Minibinder design against WrbA

A tryptophan set among methionines and isoleucines marks the site addressed here, a largely helical, hydrophobic surface edged with lysines. It belongs to the multimeric flavodoxin WrbA from Clostridiaceae. None of these binders has been made or assayed, so all structures and binding effects are predictions.

Target sequence: MKCLVIHGSPRRGNTWDVLNLVKEEMKKNGDVEFIDIELRKQGIPSCVGCFNCIMKGENKCPHKDIISNITTKLEKADALIITSPVYSLQVTGLLKDFIDHMSYNFHRPRFFTKKALVITTTAGAGHTDVANYIKKVLHYWGFNYVNTLPIAYRGLELNNKNNERIHKAAKNFMNDLNSNKLHKPSIKSVAMFNIWRGMANEKNKFGSADYDYWNETELNKYPFSPKVEIGILKNGIGNFIYKMMKKHK

Starting design, 64 residues: SKRLESLIIRAIFLFVFDSDVDFYDDGPAAIAALSDALARAAESLESDESDEEFRFRRAYSPLQ

Backbone model:
Amino acid sequence: MKCLVIHGSPRRGNTWDVLNLVKEEMKKNGDVEFIDIELRKQGIPSCVGCFNCIMKGENKCPHKDIISNITTKLEKADALIITSPVYSLQVTGLLKDFIDHMSYNFHRPRFFTKKALVITTTAGAGHTDVANYIKKVLHYWGFNYVNTLPIAYRGLELNNKNNERIHKAAKNFMNDLNSNKLHKPSIKSVAMFNIWRGMANEKNKFGSADYDYWNETELNKYPFSPKVEIGILKNGIGNFIYKMMKKHK
Amino acid sequence: SKRLESLIIRAIFLFVFDSDVDFYDDGPAAIAALSDALARAAESLESDESDEEFRFRRAYSPLQ
């Protein structure tokens, strides 16, 4: 299987060391190929706020070439690991610049069969909140399941508790990937899908990019990705929300 | 009724975009979040914010 790794750190420090322990444990638990992208090497500029990716399509972003190199690899991967140290209670600026250029995925979610692990590190605090922020972003992009590993890296050495947490998280993540089983989406996930499914029915209001995506993928025909089972109850809830969105204007 | 439809739509938006419940949680926390979203939706209907403004602000706010 292929696992894309997005490195949010501007340097190879504590976050890099935790990631390497995760990679080592994952390799012990099955066959995995890692594809590493260090964001510091990509030259991603600041988002200019033009809204082209949302309204007209991601191919209309002024920075599309840099971003498409990353998203092409993500589309081909089975899994994502995304890492960031805590900088000023938040992700790094490098990671934030990448996330900003991915904003169109809020409207046009994909990755419904992919799973992710979020790794954050801090010398102090904030690592859990930052991990949960990244987890929330990946949920908006459509990821099937997102695990978090927030680590407080105090001093120069990992303590035994942190080592146990790292190895357990890596083993659990690799076992989930090997199972080939998809997590059942929550009511919240199904509701979000059908909000966007319903809003994409009107191309003149928000431009044509959402309408084109939902029609070309045929995702508009289902209350959730047909690759993922949701059961009869959530199927009915999703279609109800879609009908409400279409009726209520 | 249109007021009930408006309430339901606003509650769904608040539950999805403006609640702290984990996207993978269908348990008691999700039920509590839905109840809170219904209460906040009812409150929002007393404002002069139209349904279109309500939806746009929640759908596009993180991107502006």

The binder's first helix lies along target I195, W196, M244 and M245, and the following loop reaches target H139 and K188. Its third helix and tail extend toward target F206, F51 and I54. Each variant is built on and compared with the current lead, initially the starting design.

1. F15W+Y60M is predicted to be deleterious and is not kept. Binder W15 rests on target I187 and K188 as the phenylalanine does, adding a backbone hydrogen bond to K188. In the tail, M60 keeps target I54 but trades H107 for F51. Losing the aromatic ring beside that histidine may be the cost, although binder Y24 also loses a hydrogen bond to the backbone of target V146.

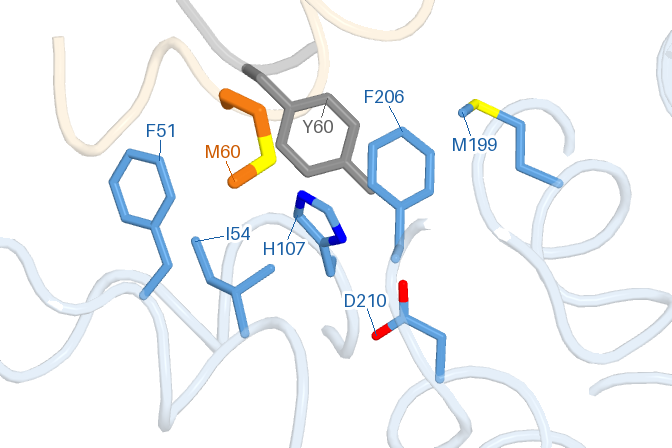
Y60M, with the old side chain in gray, the new in orange, and target residues including F51, I54 and H107 in blue. Only one of the repeated predictions is pictured each time, with dashes for its possible hydrogen bonds; the text goes by what most predictions agree on, which may be fewer bonds.

2. E52D+L63F underperforms the current lead in silico. Binder F63 meets the same target residues as the leucine, F51, I54 and S103, so the larger ring finds no new partner. In the third helix, E52 has no stable contact and D52 only grazes target K249. These small shifts do not clearly explain the decline.

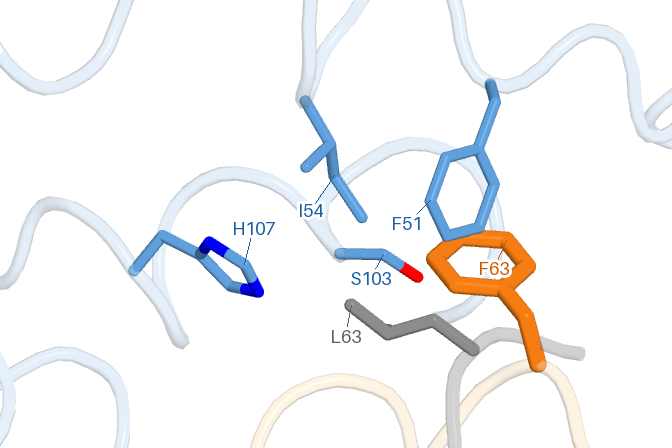
L63F beside target F51, I54 and S103.

3. S6T+I12Y+V16N is predicted to be very harmful, and the variant cannot be placed reliably on the target. In the current lead's first helix, S6 is peripheral, whereas I12 sits against target I195 and I241, and V16 against A191, M192 and I195. A bulky tyrosine and a polar asparagine plausibly fit this nonpolar surface poorly, though their effects cannot be separated.

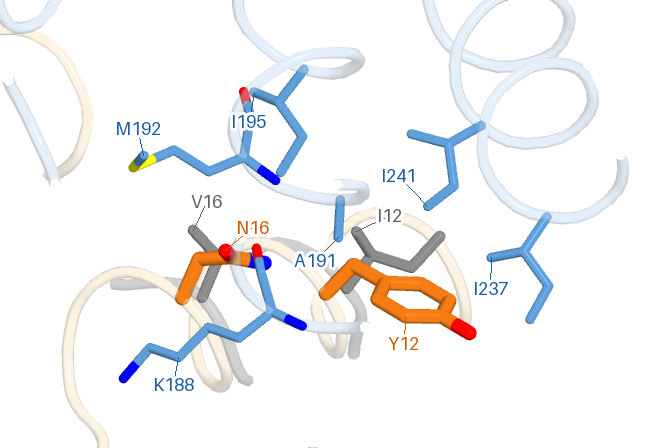
V16N and I12Y with target A191, M192, I195 and I241.

4. E52D+P62K is predicted to be deleterious. Neither acid at binder position 52 holds a contact. In the tail, P62 leans on target F106, while K62 loses that packing and brings its positive charge near target K136. Repulsion is a reasonable explanation, but E52D also appears in variant 2 and may contribute.

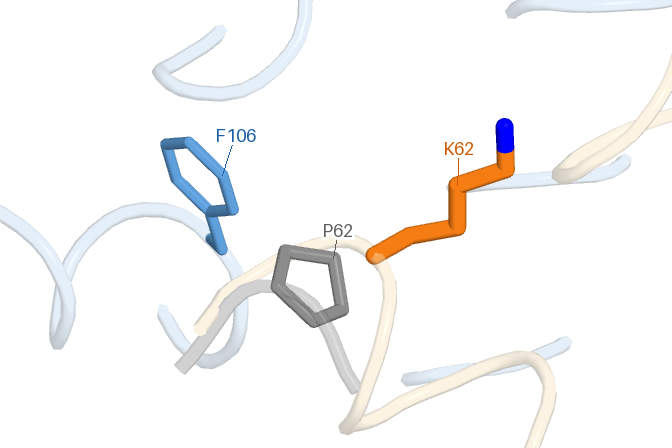
P62K next to target F106.

5. F15M+D22E+F23W underperforms by a wide margin in silico. Binder M15 only brushes target I187 and K188, which the phenylalanine covers, and E22 fails to keep the aspartate's salt bridge to target K135. Binder W23 retains the packing around target H139 and Y140 but loses a backbone hydrogen bond to S189, and neighboring binder Y24 sheds contacts too. The loop seems to accommodate this combination badly.

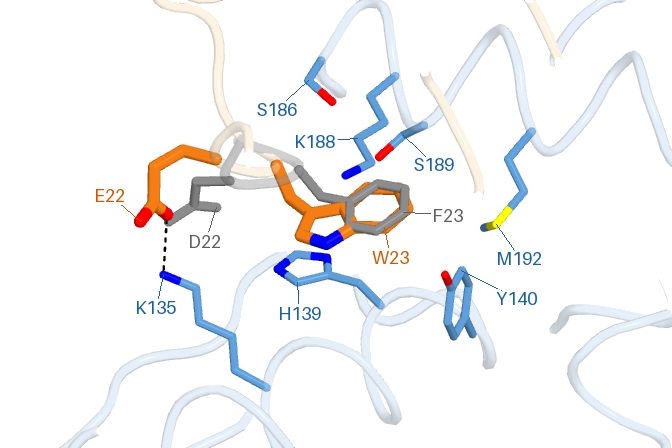
F23W and D22E among target K135, H139, Y140 and K188.

6. E5R+F13M is predicted to be neutral, and the current lead stands. In the first helix, R5 still touches target M244 but gives up the salt bridge to K247. Binder M13 keeps target I195 and M245 while releasing M199. Unless the replacements offset each other, neither that salt bridge nor an aromatic ring at position 13 appears essential.

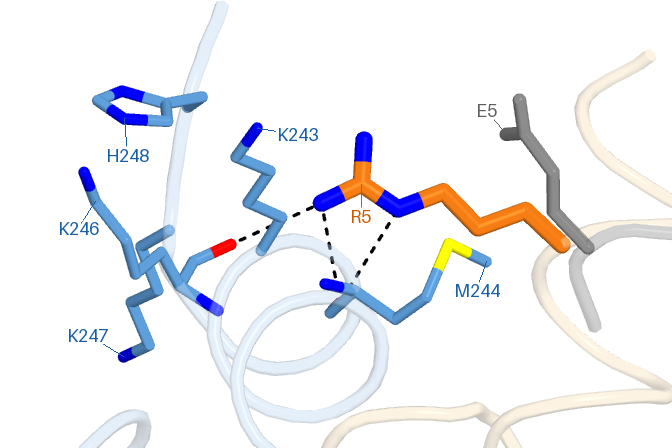
E5R near target M244, K247 and H248.

7. F15Y+F23Y+D26G is predicted to be harmful. Binder Y15 loses target I187, and Y23 loses target Y140 and M192 along with its backbone hydrogen bonds. Binder D26 bonds to the backbone of target I187 and pairs with K234, and glycine does neither. Removing the carboxylate while adding flexibility may loosen the loop, but no replacement is isolated.

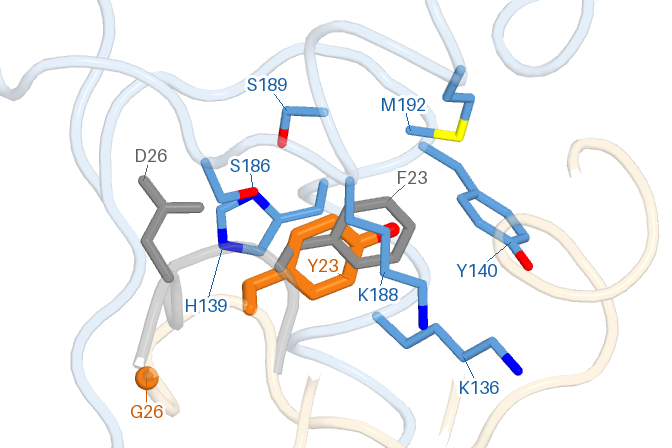
F23Y and D26G with target H139, Y140, S186 and K188.

8. F23V+D51N is predicted to be harmless but brings no gain, so it is not carried forward. Binder V23 keeps target H139, K188 and the backbone hydrogen bond to S186, without reaching Y140 or M192. In the third helix, N51 loses the aspartate's hydrogen bond to target H248. A large ring at position 23 thus looks dispensable, despite its extensive packing.

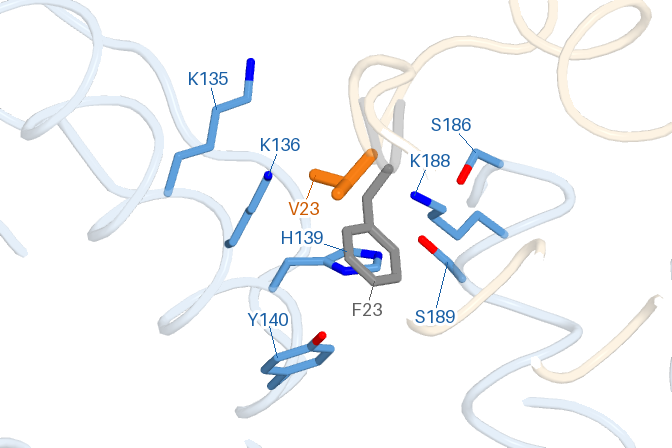
F23V beside target H139, Y140, S186 and K188.

9. D22W+Y24F is predicted to be strongly deleterious. Binder W22 exchanges the salt bridge with target K135 for contact with N132. Lacking the hydroxyl, binder F24 stays against target K135 and H139 but makes none of the tyrosine's hydrogen bonds to H139 or the backbone from F143 to V146. This part of the site appears to need polar partners, though either replacement could dominate.

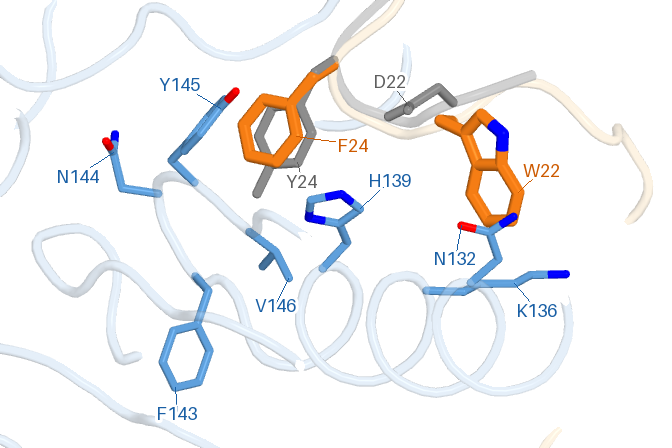
Y24F and D22W with target N132, H139 and F143 through V146.

10. R55K+P62E outperforms the starting design in silico and becomes the current lead. In the third helix, R55 only skims the target's C-terminal end, whereas K55 donates a hydrogen bond to the backbone of target H248. Binder E62 swaps the proline's contact with target F106 for packing on I54 and a hydrogen bond to H107. Either new polar contact could help, and an acid may suit a spot within reach of target K136 better than lysine does.

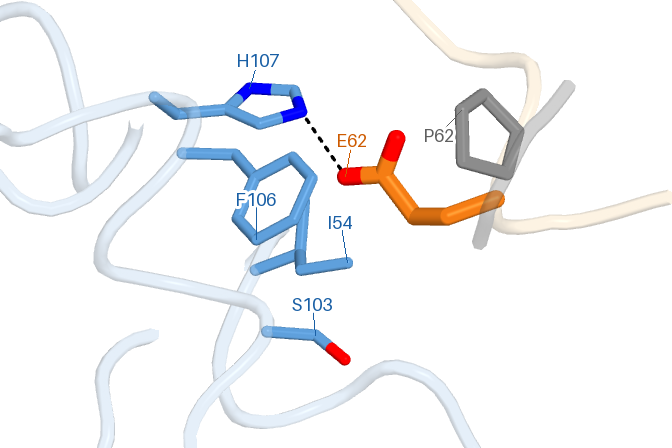
P62E among target I54, F106 and H107.

11. E5R+Y24F underperforms the current lead severely in silico. Binder R5 trades the salt bridge with target K247 for a hydrogen bond to the backbone of M244, and some contacts with target H248 disappear. Binder F24 packs like Y24, which shows no steady hydrogen bonds in this lead, so its contacts do not explain the drop. Still, E5R is tolerated in variant 6 and Y24F is shared with variant 9, pointing to the missing hydroxyl.

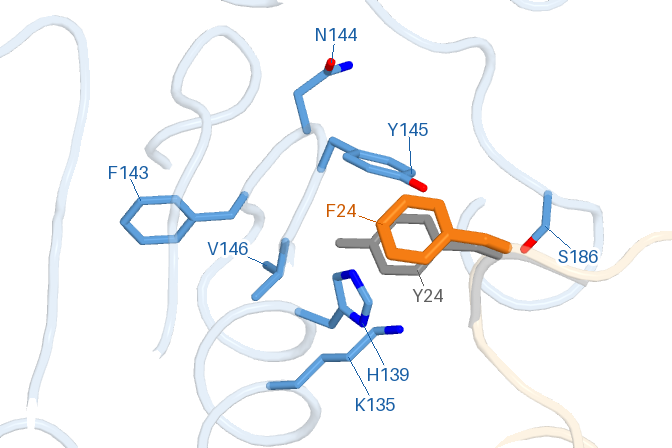
Y24F against target K135, H139, N144 and Y145.

12. F13M+F23P is predicted to be beneficial, and both replacements join the current lead. Binder M13 keeps target I195 but not M245. Binder P23 retains only target H139 and the backbone hydrogen bond to S186, while binder Y24 and D26 gain packing on target F143 and I187, respectively. Proline may stiffen the loop in a shape that serves these neighbors. F13M also occurs in neutral variant 6, which hints at the proline without isolating it.

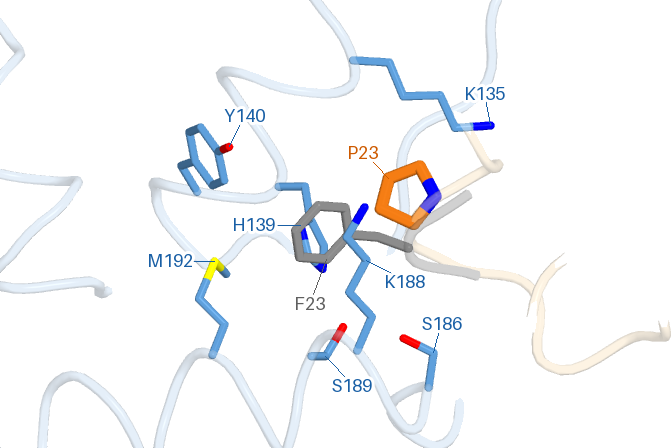
F23P with target H139, Y140, S186 and K188.

13. With E5R+K55L, the effect is predicted to be neutral, and neither replacement is kept. Binder R5 again loses the salt bridge to target K247, bonding instead to the backbone of M244 and K246. Binder L55 cannot make the lysine's hydrogen bond to target H248, but adds M199 to its contact with M245. Nonpolar packing may compensate for the lost bond.

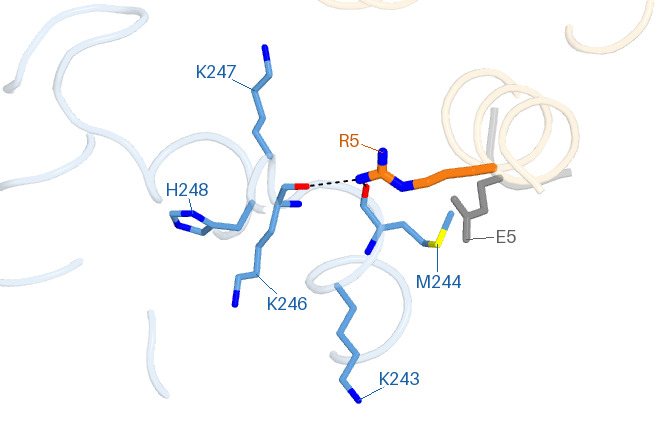
E5R alongside target M244, K246 and K247.

14. V21D+D22A+E62Y is predicted to be highly harmful. Binder D21 finds no partner, and A22 touches target K188 in place of the salt bridge to K135. Binder P23 also comes away from target H139 and S186. In the tail, Y62 keeps target F51 and I54 and adds a hydrogen bond to H107, which E62 no longer makes in the current lead. The disturbed loop is therefore the likelier cause.

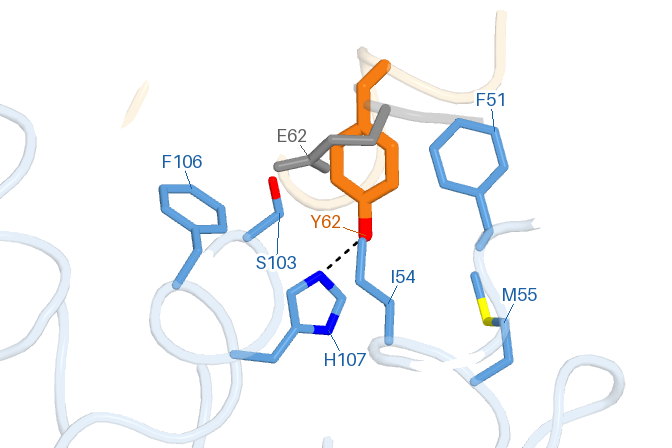
E62Y near target F51, I54 and H107.

15. In silico, D26I+K55W greatly underperforms the current lead. Binder I26 loses the aspartate's hold on target S186, I187 and K234. Binder W55 leaves target M245 and H248 for the hydrophobic patch of M192, I195, W196 and M199. The binder shifts, and its I9, I12 and F15 each lose packing. The indole may compete with the first helix for this patch just as the loop loses an anchor.

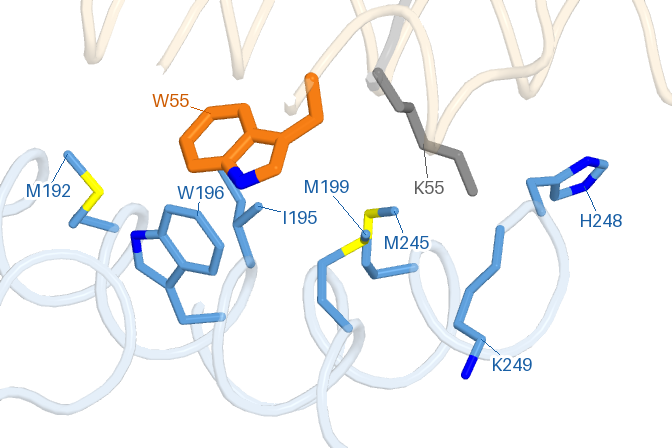
K55W with target M192, I195, W196 and M199.

16. L34I+S35A+E52Q is predicted to be helpful, and the variant becomes the current lead. Binder positions 34 and 35, in the second helix, have no lasting target contact before or after. Binder Q52 forms a backbone-to-backbone hydrogen bond with target K249, which E52 only grazes, and binder I9, I12 and M13 all gain target M245. The side chains may act indirectly, for example through alanine's preference for helices or better seating of the third helix.

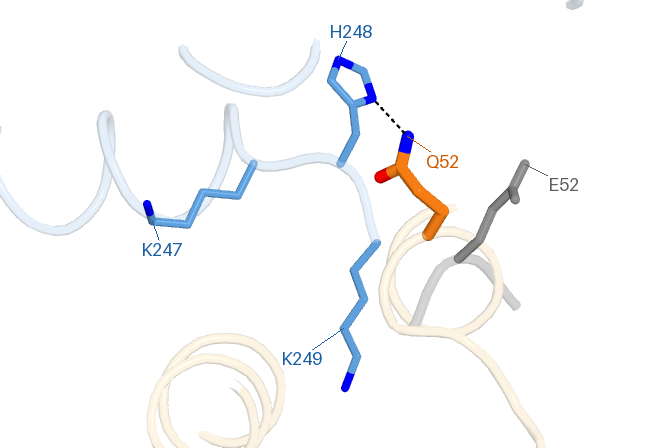
E52Q beside target K247, H248 and K249.

17. F17H+P23V is predicted to be severely deleterious, leaving no dependable binding pose. In the current lead, F17 nestles against target Y140, I195 and W196, and P23 rests on target H139. Valine at position 23 is tolerated in variant 8, so a smaller, polar histidine in the aromatic pocket is the stronger suspect, though losing the proline may add to the damage.

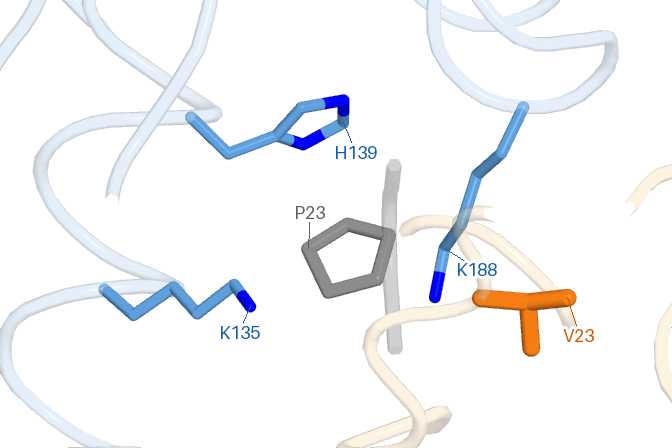
P23V, overlaid on the current lead's pose, with target K135, H139 and K188.

The best design overall is variant 16, which carries F13M+F23P+L34I+S35A+E52Q+R55K+P62E. It far outperforms the starting design in silico, and its interface is predicted with confidence.

Final sequence: SKRLESLIIRAIMLFVFDSDVDPYDDGPAAIAAIADALARAAESLESDESDQEFKFRRAYSELQ

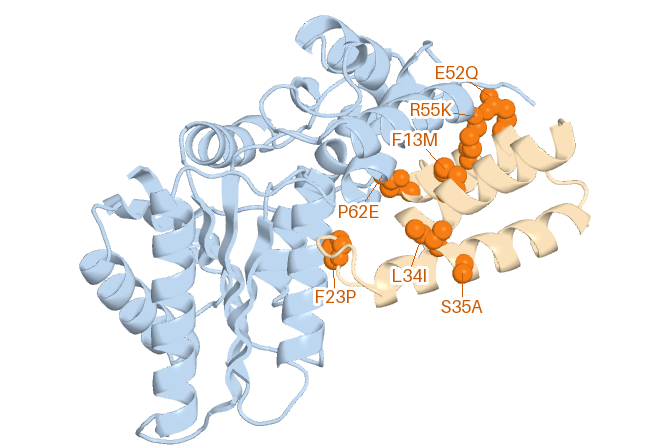
The final complex, with the target in pale blue, the binder in pale orange and side chains that differ from the start as orange spheres.

The predictions favor a first helix with a closely fitted hydrophobic face. Binder I8, I9, I12, M13 and V16 cover the target surface around I195, M244 and M245, F15 lies on target I187 and K188, and F17 meets target Y140 and W196. Methionine serves at position 13, but variants with tyrosine at 12 and asparagine at 16, or with histidine at 17, lose a reliable pose.

In the binder's loop, the predictions favor aspartates at 22 and 26, facing target K135 and K234, a compact proline at 23, and tyrosine rather than phenylalanine at 24. Every variant that replaces D22, Y24 or D26 fares worse, as do those that enlarge the ring at 23.

Toward the binder's C-terminus, the favored arrangement has Q52 and K55 bonding to the backbone at the target's C-terminal end, Y60 against target H107, W196 and F206, and E62 and L63 beside target F51. Leucine appears tolerable at binder position 55, as does arginine at 5, whereas tryptophan at 55 and lysine at 62 are best avoided. Because the replacements always come in combination, each of these single-position preferences remains an inference.